The starting design is an 85-residue minibinder that lays one strand alongside a strand of its target, a CBS domain-containing protein from Pseudomonadota, and rests a helix on the adjoining surface. All structures and affinity outcomes here are predictions, with no experimental measurements behind them.

Target sequence: MLRSMLVKDYMIGDQLAFTPATNLLKAVHKLLEHRLSGAPVVDENARLIGFLSEKDCLKAALDASYFRSEEGLVRDFMSTDVVAVSTDATLIDAIQIFVSSSFSRLPVVEGARLVGQISRHDILKGLERLR

Starting binder: MKYLVLEVDYDIAPTIFKVAHKISKELKEGMIIVALASEDINGVAFLIQTENPEKFKKLVIEELKKQGYEELIPKIKFSFYEEEN

This is the structural model for those sequences.
């Protein structure tokens, strides 16, 4: 039954994440290396506190002083209006977000702690296996 | 940490999410965590981590009225939650 399919059973556990003190240019390099459009930002307790996207990095590029000085930090440019799903959530809960937004994947949290990610692709694979 | 909690049925969840997300983006804060609302309710909970849950609630209600969704307001269960420690 679709309502019994939990996010934690379909999520990917490992993912790139930054800290707020991560150097911005280093973070940009990591996004390019991993071919990612963004990554979550966590504190010292692995709690999800933000998200750094390619868009955030482009906004930072408009302020050439940060790129030229190499002193910019992830926290200076990250978004704090992050959307995540709980490990307790169902796939229906995640689908509701994916159909009402342009997100291709969402951070997965247990309480406030980042534990993984789930994508539209992960959900579709899960649905296909029900056959 | 302080949270505004919105519990809604699945039929209005996309609308409520879009409004809450718009407010979150305008304030540049208010992380939204999507979770199961209740074992007995066919719906979803949006947990919005914010320093001022009452202000966030007021803004969500005002935006719903502005967009013509005033009838949905009674269908939202609003509550507040604070993590200790």
């Amino acid at each position: 039954m679709l309502r019994s399919m939990l996010v934690k059973d379909y999520m990917i556990g490992d993912q790139l994440a930054f800290t707020p003190a991560t150097n911005l240019l280093k973070a940009v390099h990591k996004l390019l290396e991993h071919r990612l459009s963004g990554a979550p930002v966590v504190d010292e307790n692995a709690r999800l506190i933000g998200f750094l996207s390619e868009k955030d990095c482009l906004k930072a590029a408009l302020d050439a002083s940060y790129f030229r000085s190499e002193e910019g930090l992830v926290r200076d440019f990250m978004s704090t209006d992050v959307v995540a799903v709980s490990t307790d959530a169902t796939l229906i809960d995640a689908i509701q977000i994916f159909v009402s937004s342009s997100f291709s994947r969402l951070p997965v949290v247990e309480g406030a702690r980042l534990v993984g990610q789930i994508s539209r692709h992960d959900i579709l694979k899960g649905l296909e296996r029900l056959r | 940490m302080k949270y505004l909690v919105l519990e809604v049925d699945y039929d209005i969840a996309p609308t409520i999410f879009k409004v809450a997300h718009k407010i979150s983006k305008e304030l540049k804060e208010g992380m939204i965590i999507v979770a199961l609302a209740s074992e007995d309710i066919n719906g979803v909970a949006f947990l919005i981590q914010t320093e001022n849950p009452e202000k966030f609630k007021k803004l969500v209600i005002e935006e719903l009225k502005k967009q013509g969704y005033e009838e949905l307001i009674p269908k939202i269960k609003f509550s507040f939650y604070e993590e200790e420690n």

On the binder's second strand, I32 and V34 form backbone hydrogen bonds with target V82, A84 and S86, while M31 and I33 add side-chain packing. Along its first helix, Y10 hydrogen-bonds to target D93, F17 covers target V83 and I97, and H21 meets target V83 and F103. From its third strand, V44 and F46 reach D93 and I97, respectively, on a target helix.

The first design, H21R + I41P + F56Y, has higher predicted affinity and becomes the current lead. Arginine lies against target V83 and F103 as histidine did, the loop proline grazes target R3, and position 56 in the second helix has no lasting target contact. These similar contacts do not explain the gain.

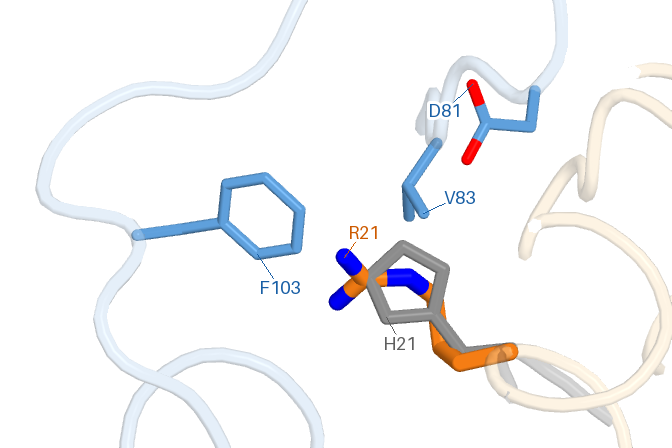
H21R near target D81, V83 and F103, with the old side chain gray, the new one orange and target residues blue. These views use one predicted model apiece and draw its polar contacts as dashes; only those that persist from model to model count as bonds in the text.

With Y10I + A35M + V44M, predicted affinity is lower, so the lead stands. Isoleucine still meets target I92 and Q96 but lacks the hydroxyl to bond with target D93. Binder M44 adds target Q96, M35 stays marginal, and R21 loses target V83. The missing hydrogen bond is a plausible cause.

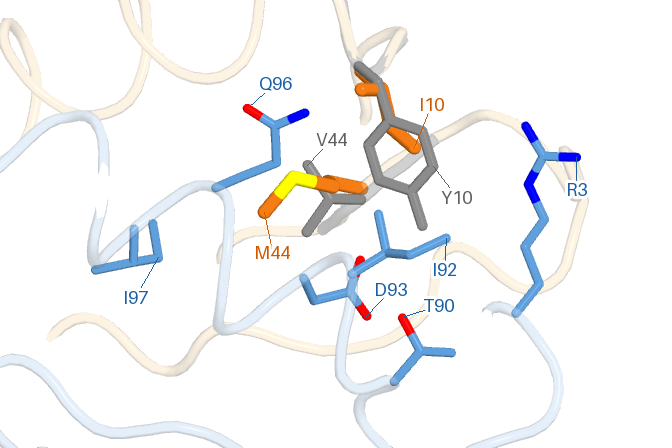
Y10I and V44M beside target I92, D93, Q96 and I97.

I32V + E83A gives much lower predicted affinity, and the binder can no longer be placed reliably. In the lead, I32 pairs with target V82 and A84, while E83 on the fourth strand only skims target G111 and A112. Valine offers the same backbone groups, so its shorter side chain may support the strand less well, though E83A could also contribute.

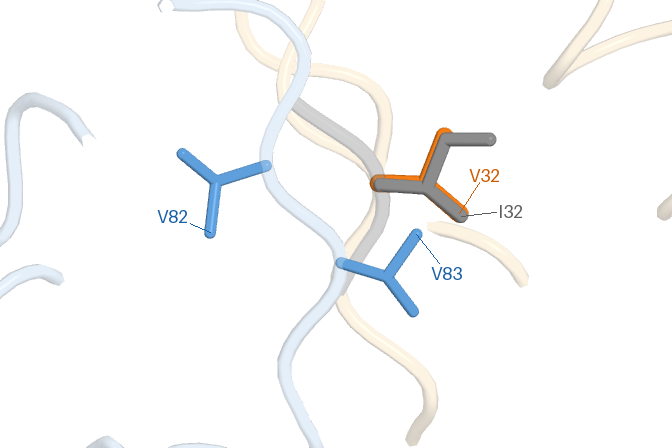
I32V next to target V82 and V83.

Predicted affinity falls sharply for F17N + R21H, which yields no dependable binding arrangement. Histidine at 21 was compatible with the starting interface, so suspicion falls on F17N. A small polar amide is probably a poor substitute for a ring covering the hydrophobic target residues V83 and I97.

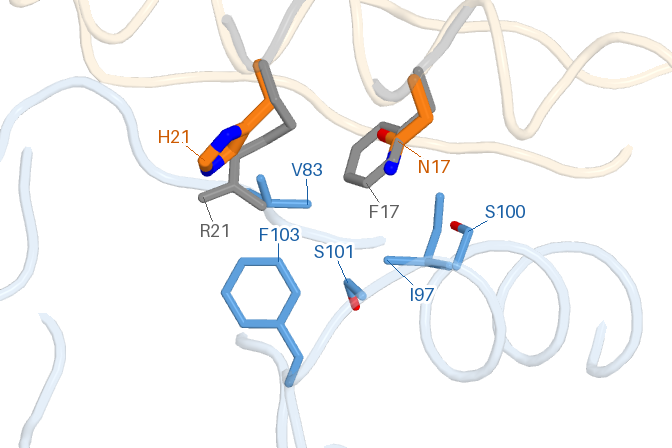
F17N and R21H laid onto the lead's pose, near target V83, I97 and F103.

Y3V + F46V also has far lower predicted affinity, with an uncertain placement. In the lead, Y3 on the first strand just brushes target A112, whereas F46 rests on target I97. Shrinking both aromatic residues may uncover that isoleucine or loosen the binder's own fold.

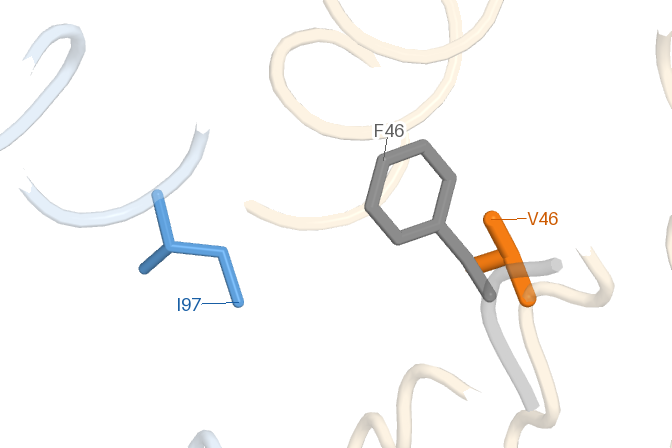
F46V opposite target I97.

For V34I + A35V + E83N, predicted affinity is much lower and no convincing complex emerges. The lead's V34 pairs with the target strand while fitting against target V85, D93 and I97; its A35 and E83 touch the target only lightly. Extra branched bulk at 34 and 35 could crowd the strand pairing, but no change is isolated.

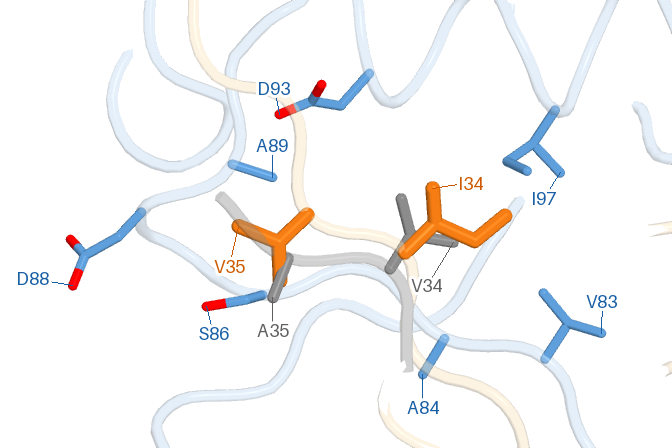
V34I and A35V laid onto the lead's pose, among target A84, S86, D93 and I97.

F17L + A35T leaves predicted affinity about the same and is not kept. Leucine holds target I97 but gives up target V83, and threonine remains peripheral. Elsewhere, binder P14 gains target S100 and binder S24 gains target D81. Set against the asparagine design, this suggests that hydrophobicity matters more than aromaticity at 17.

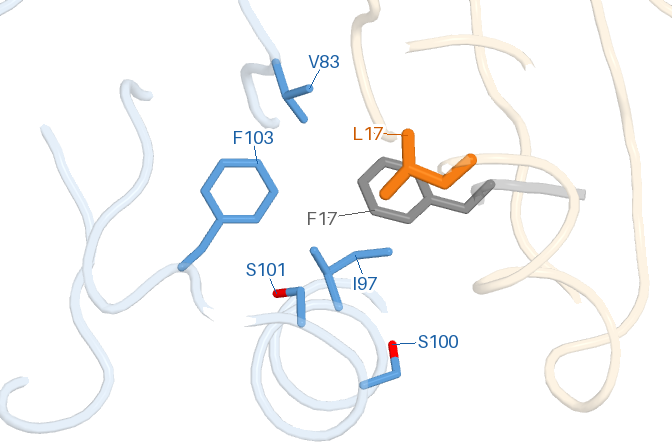
F17L with target V83, I97 and F103.

A20L + P41I makes little difference to predicted affinity, and the lead stays. Position 20 in the first helix has no steady target contact with either residue, and isoleucine at 41 grazes target R3 as proline did. New packing of binder M1 on target A112 and binder I32 on target V83 brings no evident benefit.

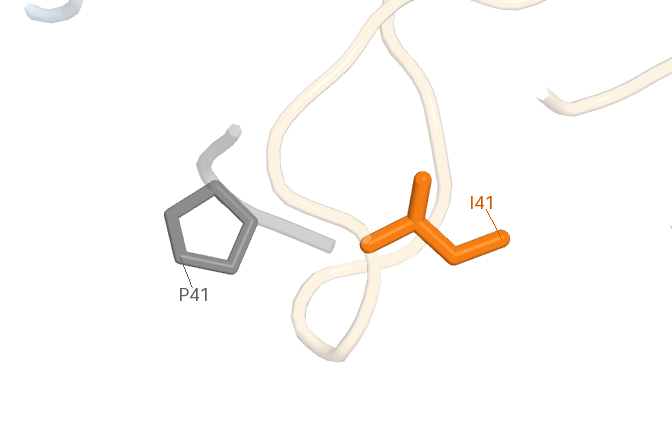
P41I, with the old binder laid onto the new pose and no target residue close enough to draw.

With M31I + S38K, predicted affinity is much higher, and this design becomes the current lead. M31 in the previous lead touches target L48 and V82; isoleucine keeps these and adds target I49. Binder M1 also picks up target A112. A branched, strand-favoring side chain plausibly suits this hydrophobic patch. Loop position 38 makes no steady contact before or after, although its new charge could help near the target's aspartates.

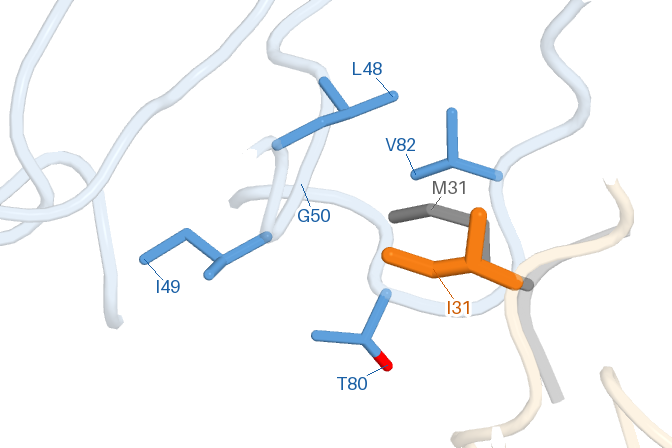
M31I against target L48, I49 and V82.

L36P + V44M raises predicted affinity, and both changes enter the current lead. Where leucine only skimmed the target loop, proline settles on its D88 and A89, perhaps helped by a more rigid backbone. Methionine extends the contact at 44 from target D93 to Q96 and I97, while binder M1 loses target R47 and A112. V44M also appeared in an earlier losing design, so its companions evidently matter.

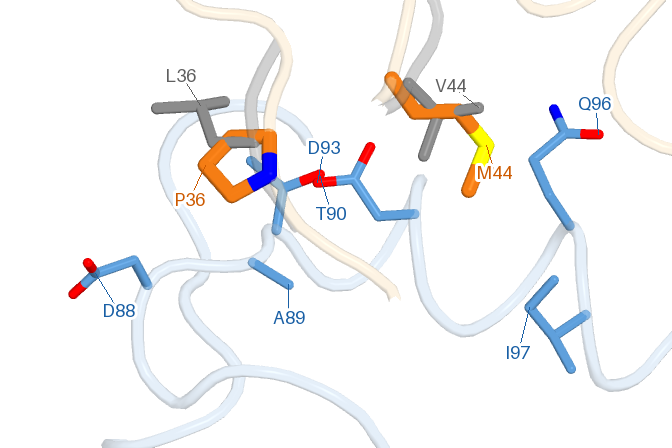
L36P and V44M along target D88, A89, D93, Q96 and I97.

Predicted affinity is far lower for Y10D + M44N + Q49M. Aspartate loses the tyrosine's packing and hydrogen bond and may be repelled by target D93, which asparagine at 44 scarcely reaches. Binder P14, V34 and P36 also shed contacts. M49 on the third strand now rests on target A112, apparently too little to offset the retreat from the target helix.

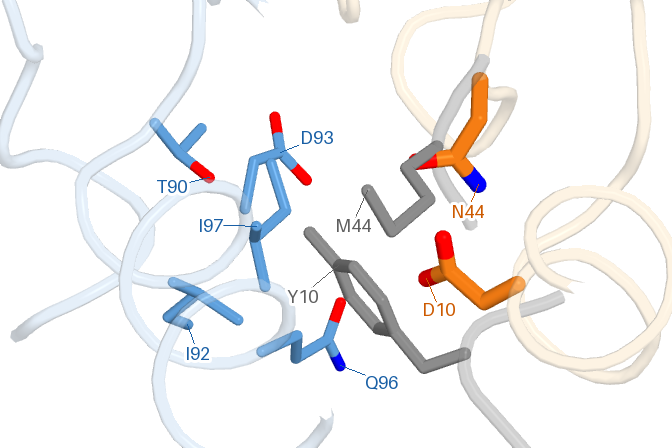
Y10D and M44N facing target I92, D93, Q96 and I97.

K28G + I33E lowers predicted affinity. Glycine preserves the loop's backbone hydrogen bond to target T80, glutamate still lies on target S86 and V109, and binder K25 gains target D81, so the contacts alone do not account for the drop. A charge against valine, or a more flexible loop, may be the cost.

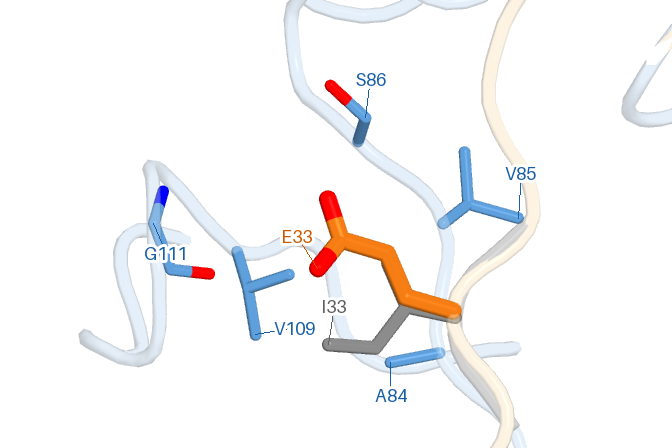
I33E beside target A84, S86 and V109.

The design I33A + M44L also comes out lower in predicted affinity. Alanine gives up packing on target S86 and V109, leaving only faint contact with target A84 and V109. Leucine retains target D93 and Q96 but misses I97. Either loss of hydrophobic coverage could be responsible.

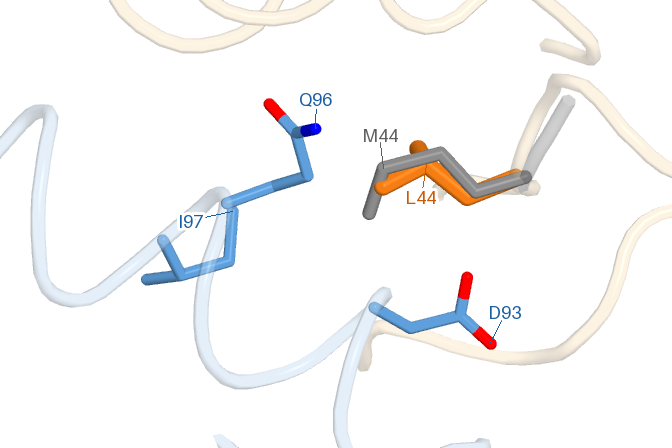
M44L alongside target D93, Q96 and I97.

With Y10N + M44L, predicted affinity is lower than the lead's. Asparagine merely brushes target Q96 and makes no hydrogen bond to target D93, suggesting that a polar group needs tyrosine's reach here. Leucine contacts only target D93, while binder V34 loses target D93 and binder F46 loses target I97.

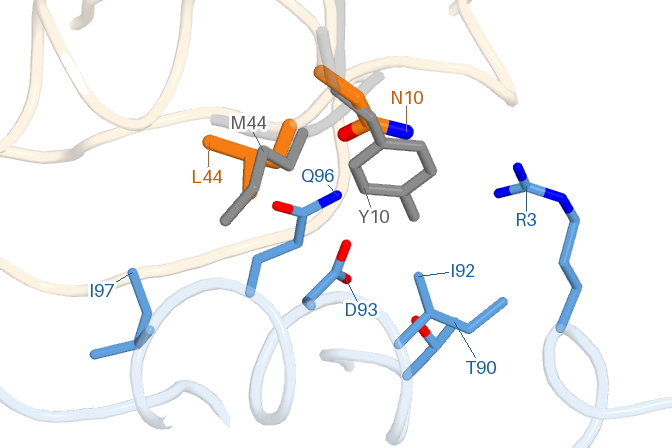
Y10N and M44L near target I92, D93, Q96 and I97.

Predicted affinity is essentially unchanged by R21L + E83K, which is not carried forward. Leucine meets target V83 and F103 more lightly than arginine, lysine drops a glancing contact with target A112, and binder M1 regains that residue. Neither original charge appears essential. This tolerance at 83 points tentatively to the second-strand changes in the earlier designs containing E83A and E83N.

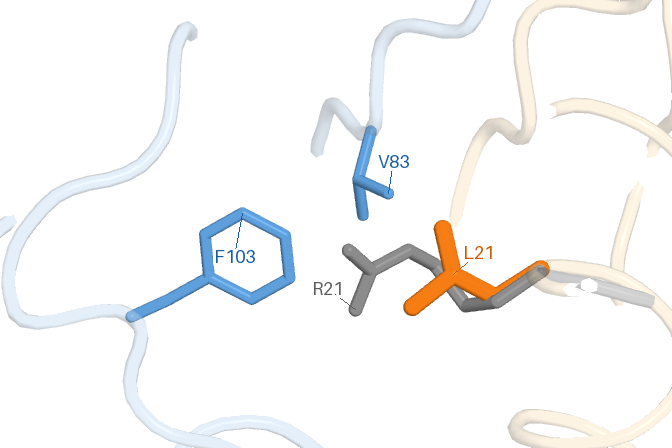
R21L over target V83 and F103.

P14K + I31Y + I33E brings a large drop in predicted affinity. Lysine keeps target S100 and glutamate keeps target S86 and V109, but tyrosine trades target I49 for A84, and binder S24 leaves target D81. The ring may fit the patch poorly, adding to a possible penalty from I33E; an effect of P14K cannot be excluded.

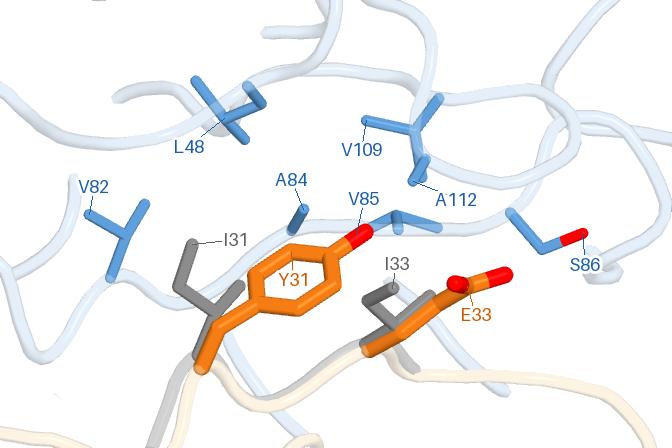
I31Y and I33E with target L48, V82, A84, S86 and V109.

For R21H + I31Q + M44V, predicted affinity is lower and the lead is retained. Histidine keeps target V83 and F103, but valine withdraws from target Q96 and I97, and binder S24 loses target D81. Glutamine stays on target V82 and hydrogen-bonds to the backbone of target L48, while giving up packing on target L48 and I49. The new bond seems not to repay the lost hydrophobic contact.

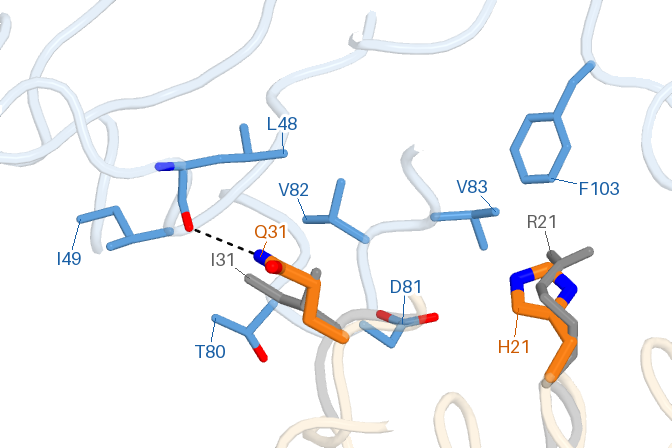
I31Q and R21H near target L48, I49, V82, V83 and F103.

The best design overall carries H21R + M31I + L36P + S38K + I41P + V44M + F56Y. Its predicted affinity is much higher than that of the start, and its interface is modelled with confidence.

Final binder: MKYLVLEVDYDIAPTIFKVARKISKELKEGIIIVAPAKEDPNGMAFLIQTENPEKYKKLVIEELKKQGYEELIPKIKFSFYEEEN

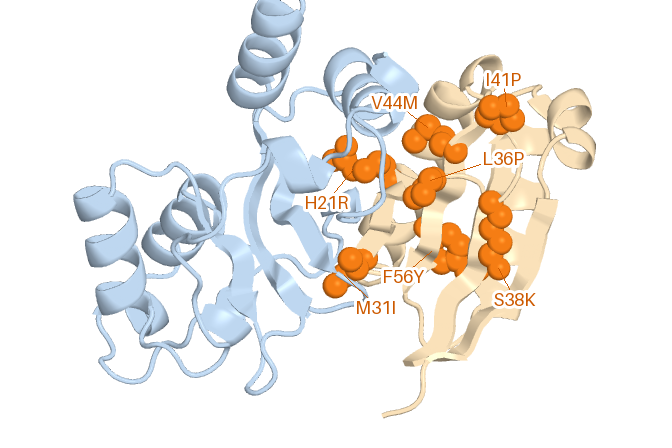
The final complex, with the target pale blue, the binder pale orange and side chains that differ from the start as orange spheres.

The predictions favor a binder whose I32 and V34 pair with the backbone of target V82, A84 and S86, with hydrophobic side chains around that pairing. Isoleucine suits binder position 31, against target L48, I49 and V82, and position 33, against target S86 and V109. Proline at binder position 36 fits the target loop at D88 and A89. Facing the target helix, the favored binder residues are tyrosine at 10 to bond with target D93, methionine at 44 to reach target Q96 and I97, and phenylalanine at 46. Binder position 17 appears to need a sizeable hydrophobic residue, whereas 20, 21 and 41 look more permissive.

Because the changes came in groups, these preferences are inferences. On the binder, the predictions argue against resizing 32 or 34, placing short polar residues at 10, 17 or 44, putting an aromatic or polar residue at 31, charging or trimming 33, and shrinking 46.